# Nanobody design against a Burkholderiaceae plasmid stabilization protein

The target was a plasmid stabilization protein from Burkholderiaceae.

Target sequence: MIVRLSDLAIAELEAIADYIARDNPRRVMTFVREIRDKCVSLAEMPFAFPLVPRFERHGVRHRVYGNYQIFYRIVGDPPTQIDVLHVLHGARDYAAVLF

Starting nanobody, numbered sequentially along the chain: QVQLVESGGGLVQAGGSLRLSCAVSGRTLFIHQMGWFRQAPGKEREFVAGILWSDGGTYVADSAKGRFTISRDNAKNSVYLQMDSLKPEDTALYYCAASTNVGRPVTVSPSDYNYWGQGTQVTVSS

Predicted complex (target, then binder):
Amino acid sequence: MIVRLSDLAIAELEAIADYIARDNPRRVMTFVREIRDKCVSLAEMPFAFPLVPRFERHGVRHRVYGNYQIFYRIVGDPPTQIDVLHVLHGARDYAAVLF
Amino acid sequence: QVQLVESGGGLVQAGGSLRLSCAVSGRTLFIHQMGWFRQAPGKEREFVAGILWSDGGTYVADSAKGRFTISRDNAKNSVYLQMDSLKPEDTALYYCAASTNVGRPVTVSPSDYNYWGQGTQVTVSS
């Protein structure tokens, strides 16, 4: 099963990596590997993480990773693909971004 | 933004060899895999070979197996396609492509690649 990162998710991940690089350049590479591993594991257990409150009918789920949340949806029945929609800071108002 | 620039195409006699190069620039941090595709006139774009960016694992389409080799040079941010024993049916526009998609299997569908080069022409005369 493939995990597709949206253009918005890639841009958000690049911004996070730029922020990390300002103070801890070595952490950038471990961040990239950790995010990649978290995305791969979504394909293994697509239903493991809860639906986003207020967005249940859109099928959007979220997974916590450190201070961030990975927002995704499952494509197909049975599942054939995972779409990662956003990676946002956990304190952010995701309703404004997801809507 | 990722930019891909192919080079090394040209005219070659059947049985000959060419080495295609793809220079990768821009924000490459989240690239997961690179691929070579080709498109002959009147045909659909088809997968030729792919390489996983993180560990260098490779995959070659059956039509090119044993004749084509994909490789990379991390220092130059470049991907290569060594094409040996070329045949007239290898004549096509060859594209380098990059994907940020992850998981298994290796993506061979053009729709799963986010970034594309302009292509380099390979012409094999009989």

Every structure and outcome here was computed by a model, and none was measured in an experiment.

## Round 1: F30E/V102P/T107I

In the starting nanobody, CDR1 residue F30 lay against target L13, E14, F31 and V32. In CDR3, V102 made a backbone-to-backbone hydrogen bond with target V3 and nestled against V3, R36, C39 and V40, while T107 touched target I2.

Predicted affinity decreased sharply, and the model could no longer place the nanobody reliably. Glutamate would put a charge on a largely nonpolar patch, and proline has no backbone NH for pairing with a strand. Either could explain the loss, but the mutations were not tested separately.

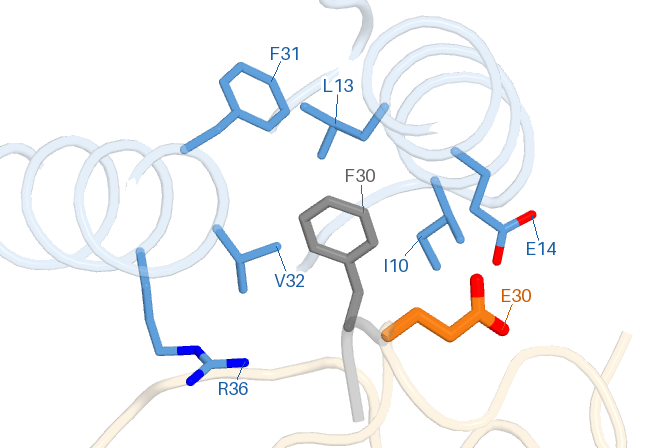
F30E near target L13, E14, F31 and V32, with the old side chain in gray, the new one in orange and target residues in blue. Throughout, dashed lines are the polar contacts of just the one model drawn; the text counts only contacts that most of the models share.

## Round 2: R27E/G103Q/P105T

R27 in CDR1 formed salt bridges with target E14 and D18 and a hydrogen bond to the E14 backbone. In CDR3, G103 grazed target M1 and V40, and P105 had no consistent contact.

The variant was a poorer predicted binder than the starting design. E27 still touched E14 but lost the polar interactions, Q103 only brushed M1 and I2, and T105 stayed clear of the target. Binder R104 gained a salt bridge to target E44, while V102 lost its packing on V3 and V40. Placing an acid beside two target acids probably contributed.

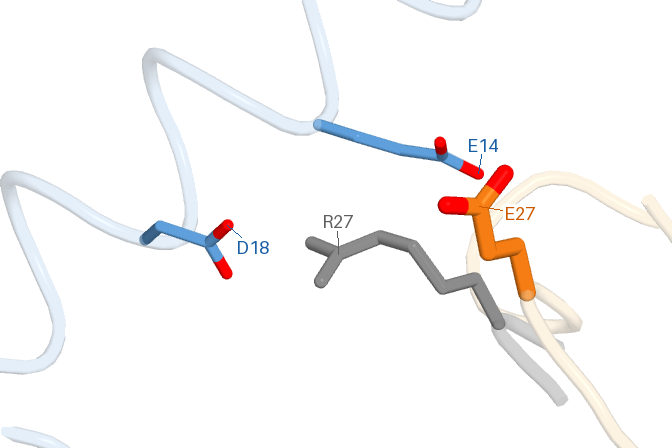
R27E beside target E14 and D18.

## Round 3: T107S

This mutation removed a methyl group from a CDR3 residue that rested on target I2.

It was predicted to be harmless but brought no gain, so the starting design remained the running best. S107 made only glancing contact with I2, suggesting that the threonine's packing had added little.

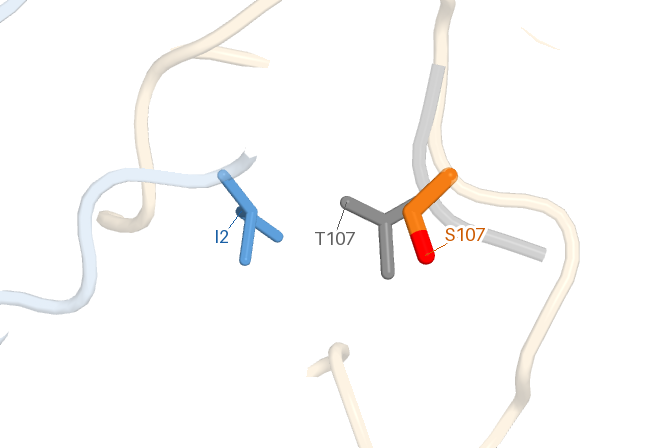
T107S beside target I2.

## Round 4: H32N/D112N

H32 in CDR1 leaned on target R36, and D112 in CDR3 formed a salt bridge with target R4.

Predicted affinity was essentially unchanged, and the pair was not kept. N32 hydrogen-bonded to R36, N112 replaced the salt bridge with a hydrogen bond to R4, and binder V102 lost its packing on V3. Both mutations may have been neutral, or a gain at one may have offset a loss at the other.

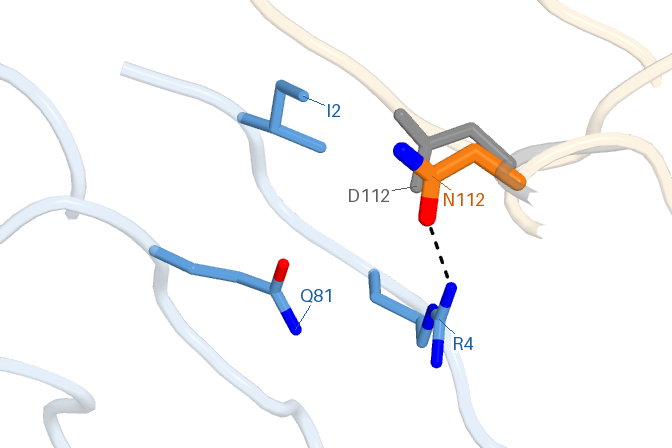
D112N with target I2, R4 and Q81.

## Round 5: R27L/L29V/N114R

R27 paired with target E14 and D18, and its CDR1 neighbor L29 sat on target V28 and V32. N114 in CDR3 had no regular partner on the target.

The combination was predicted to be very harmful and gave no dependable binding pose. Leucine cannot form salt bridges, and the shorter valine may not reach the nonpolar patch, so CDR1 plausibly lost two anchors at once. The part played by N114R was unclear.

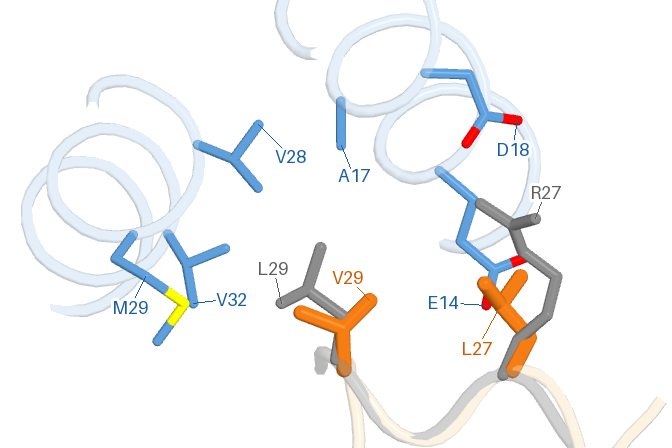
L29V and R27L near target E14, D18, V28 and V32.

## Round 6: F30A/V102D

F30 covered the helical surface formed by target L13, E14, F31 and V32. V102 sat between target strand residue V3 and helix residues R36, C39 and V40.

The result was a much poorer predicted binder whose position on the target was uncertain. Alanine would leave the ring's space empty, and aspartate would bring a charge into a mostly nonpolar site, even with R36 nearby. Either change could have been responsible.

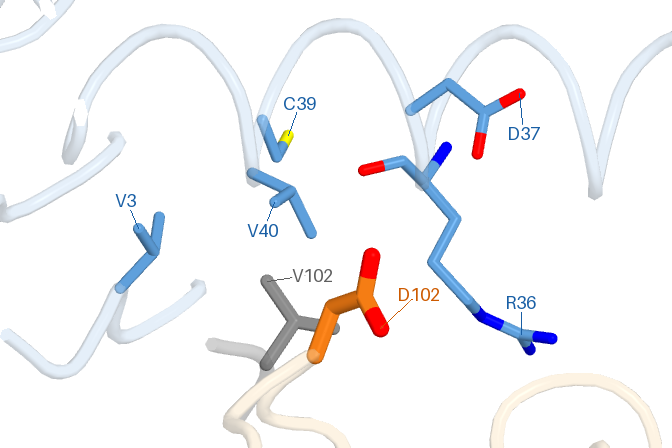
V102D among target V3, R36, C39 and V40.

## Round 7: L29V/R104Q/S111R

L29 contacted target V28 and V32. In CDR3, R104 skimmed target M1, and the backbone of S111 hydrogen-bonded to target R4.

Predicted affinity fell steeply, with no reliable pose to inspect. L29V had also been part of the large loss in round 5, which cast suspicion on it without isolating it. An arginine at binder position 111 might also have been repelled by target R4.

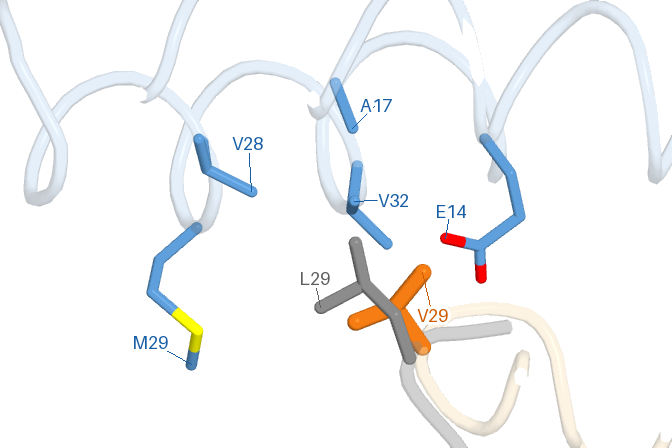
L29V near target A17, V28, M29 and V32.

## Round 8: V102I/G103S/T107S

All three positions lay in CDR3. V102 paired with the backbone of target V3 and packed against V3, R36, C39 and V40. G103 lightly touched target M1 and V40, and T107 rested on target I2.

Together the mutations were predicted to be helpful, and all three entered the running best. I102 kept the backbone hydrogen bond and packed on R36 and C39. S103 now packed on I2, which S107 only brushed. Since T107S alone had been neutral, the gain probably came from the other two. Isoleucine retains the branched shape that suits strand pairing, and serine may steady the loop more than glycine does.

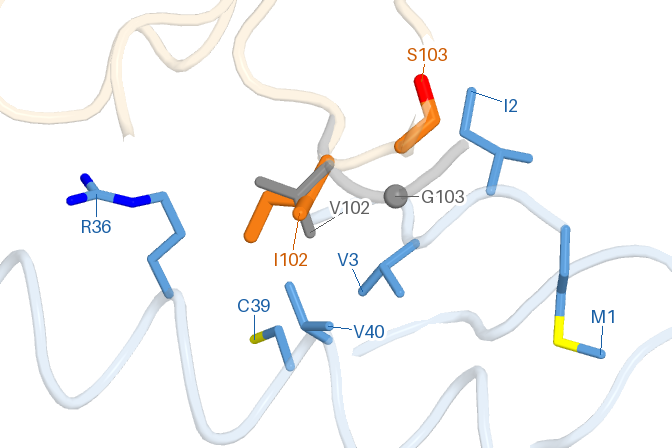
V102I and G103S with target I2, V3, R36, C39 and V40.

## Round 9: S103H/S111G

In the new running best, S103 lay against target I2, and S111 made only slight contact with target R4.

Predicted affinity decreased. H103 still packed on I2, while G111 had no lasting contact. These small differences did not clearly explain the result, though histidine's bulk or glycine's flexibility could have unsettled CDR3.

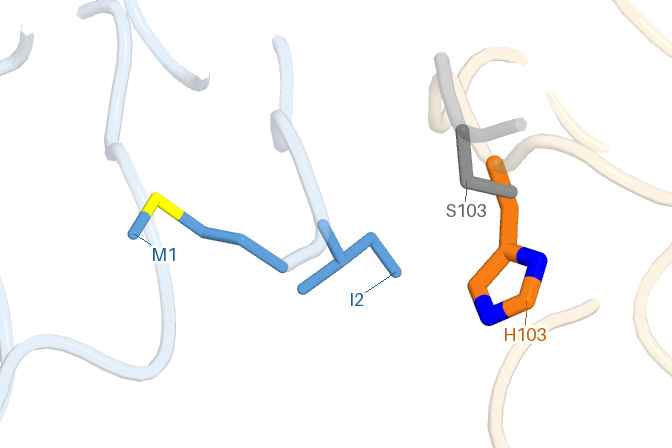
S103H beside target M1 and I2.

## Round 10: S107V

S107 sat at the edge of the interface, just grazing target I2.

Valine made the nanobody a poorer predicted binder. V107 also only grazed I2, and binder D112 lost its packing against that residue. Serine and threonine had performed alike here, and valine is about the size of threonine, so the missing hydroxyl was a likelier cause than bulk.

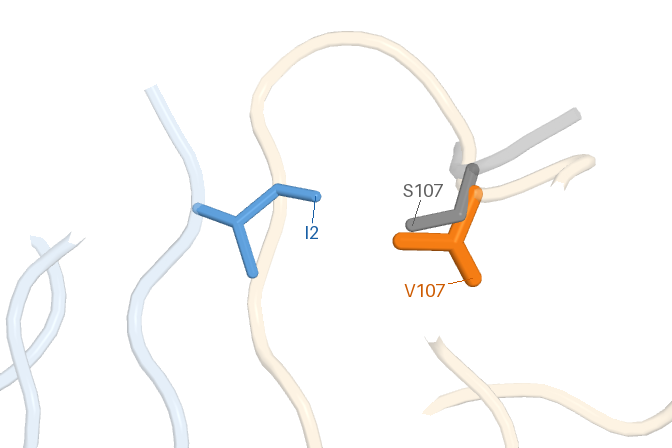
S107V beside target I2.

## Round 11: L29I/T100S

L29 packed against target V28 and V32, and T100 in CDR3 against target I10.

The pair was predicted to be harmful. I29 made only light contacts with A17, V28, V32 and R36, whereas S100 stayed on I10. Binder N101 gained a hydrogen bond to the backbone of target L5. The looser packing at position 29 suggested that leucine's shape mattered as well as its nonpolar character, although T100S may have contributed.

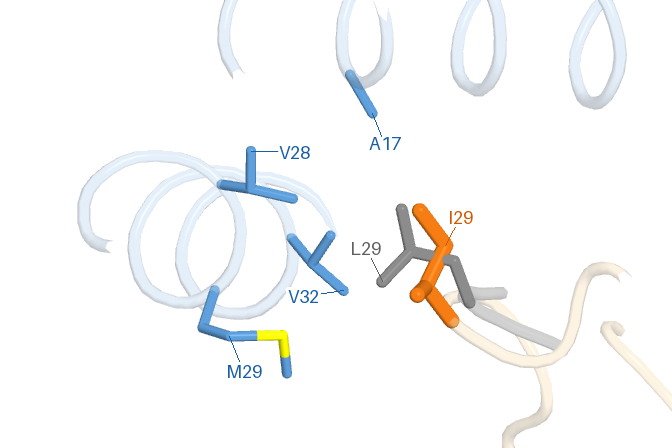
L29I near target A17, V28, M29 and V32.

## Round 12: L29F/I102M

L29 rested on target V28 and V32. I102 hydrogen-bonded to the backbone of target V3 and lay against R36 and C39.

A large decrease in predicted affinity followed, and no trustworthy pose emerged. Both replacements were nonpolar, which pointed to shape. Phenylalanine may have been too large, or the long, flexible methionine a poor substitute for a branched side chain.

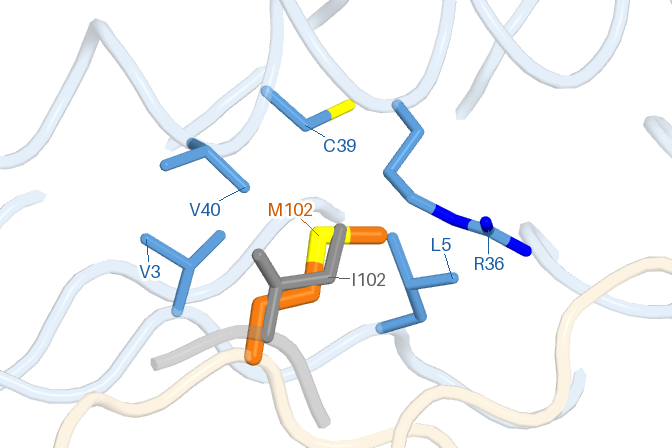
I102M among target V3, L5, R36, C39 and V40.

## Round 13: S111A

This mutation took the hydroxyl off a CDR3 residue that only skimmed target R4.

It was predicted to be harmless, and the running best stayed as it was. A111 made no consistent target contact, so the serine hydroxyl appeared dispensable. The loss in round 9 therefore more likely reflected S103H or something particular to glycine.

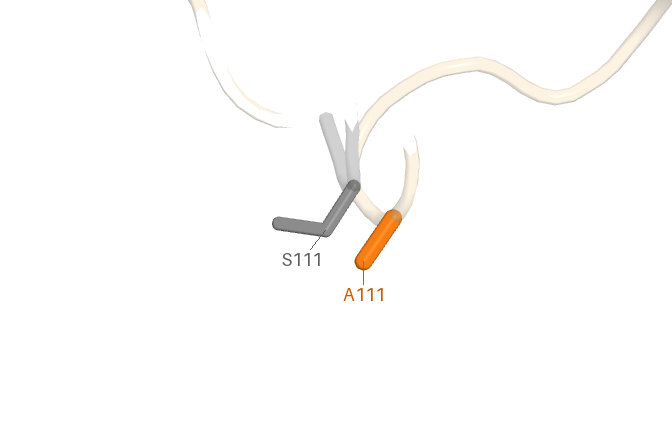
S111A, with no target residue close enough to be drawn.

## Round 14: H32N/N101V

H32 lay against target R36, and N101 in CDR3 against target strand residues I2 and R4.

Predicted affinity increased, and both mutations were carried forward. N32 again hydrogen-bonded to R36, and V101 packed on I2 and R4, although binder D112 lost its packing on I2. Asparagine's carbonyl is a natural partner for arginine, while valine favors an extended backbone and suits the nonpolar parts of I2 and R4. Neither mutation was tested alone, so the credit could not be divided.

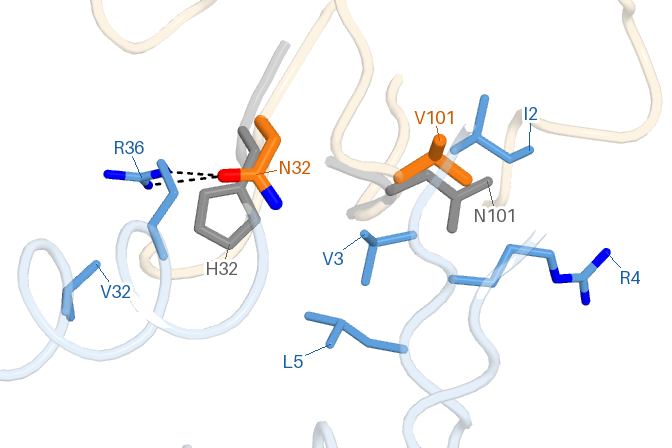
N101V and H32N with target I2, R4, V32 and R36.

## Round 15: R27A/V101F

R27 still formed salt bridges with target E14 and D18, and V101 packed on target I2 and R4.

This variant was a poorer predicted binder than the running best. A27 lost both salt bridges and hardly reached E14. F101 kept the contacts with I2 and R4, while binder I102 gained packing on target L5 and binder D112 on target I2. The lost charge pairing was the most evident cost, though the larger ring may also have fitted less well.

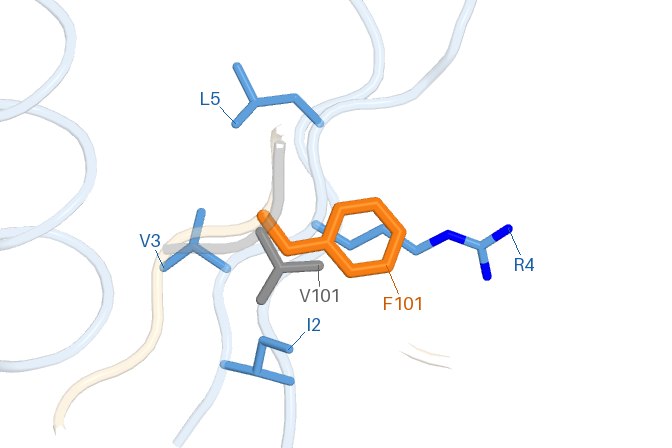
V101F beside target I2, V3, R4 and L5.

## Round 16: R27N/I102S

R27 bridged target E14 and D18, while I102 paired with the backbone of target V3 and packed on R36 and C39.

These mutations were predicted to be severely harmful, leaving the model unsure where the nanobody sat. Asparagine lacks arginine's charge and reach, and serine offers little nonpolar surface. The loss exceeded those in rounds 2 and 15, which also replaced R27, hinting that I102S accounted for much of it.

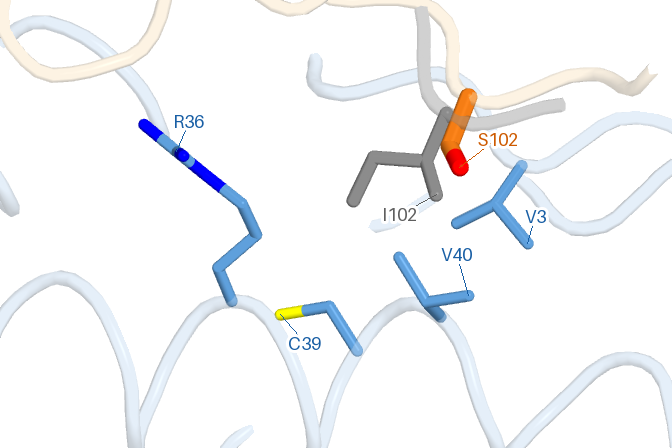
I102S among target V3, R36, C39 and V40.

## Round 17: W53T

W53 in CDR2 had no persistent contact with the target.

Threonine was predicted to be helpful and joined the running best. T53 only brushed target R36, too little to explain the gain by itself. Neighboring binder residue S54 packed on R36 in this design, so removing the bulky ring may have let CDR2 settle against the target helix.

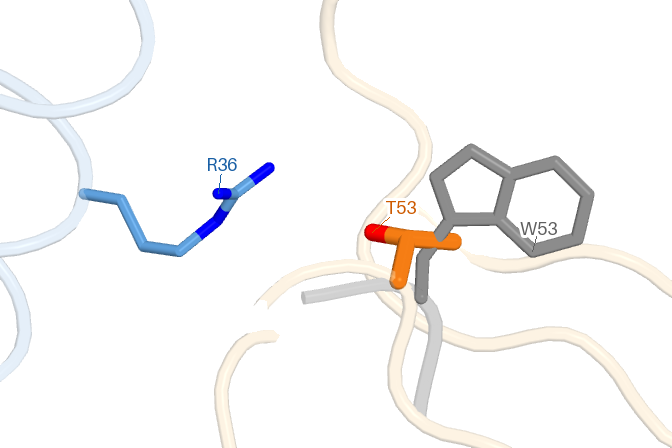
W53T beside target R36.

## The final design

The best design overall came from round 17. It carried H32N/W53T/N101V/V102I/G103S/T107S and was a far better predicted binder than the starting nanobody, with a confidently modelled interface.

Final sequence: QVQLVESGGGLVQAGGSLRLSCAVSGRTLFINQMGWFRQAPGKEREFVAGILTSDGGTYVADSAKGRFTISRDNAKNSVYLQMDSLKPEDTALYYCAASTVISRPVSVSPSDYNYWGQGTQVTVSS

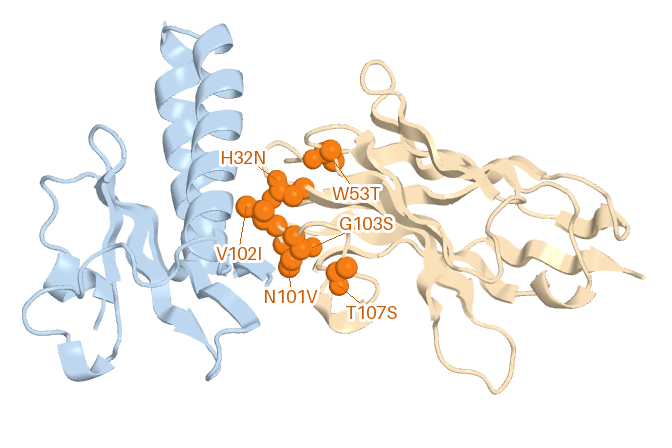
The final complex, with the target in pale blue, the binder in pale orange and side chains that differ from the start as orange spheres.

## What this target wants

Along the target's helices, the predictions favored three CDR1 anchors: R27 pairing with E14 and D18, L29 on V28, M29 and V32, and F30 on L13, E14, F31 and V32. Every variant that replaced one of them fared worse, even with another nonpolar residue at position 29, though each also carried other mutations. Near target R36, the favored arrangement was a hydrogen bond from binder N32, packing from S54, and threonine in place of tryptophan at position 53.

At the target's first strand, the predictions favored a branched nonpolar residue at binder position 102, isoleucine or valine, with its backbone bonded to target V3. Around it, binder T100 packed on I10, V101 on I2 and R4, and S103 on I2, while D112 formed a salt bridge with R4. Position 107 did best with a small hydroxyl side chain, and position 111 accepted alanine.

The predictions argued against removing the positive charge at binder position 27, reshaping L29, replacing the F30 ring, or putting valine at 107. Proline, aspartate, serine and methionine at 102 each appeared only in variants with large predicted losses.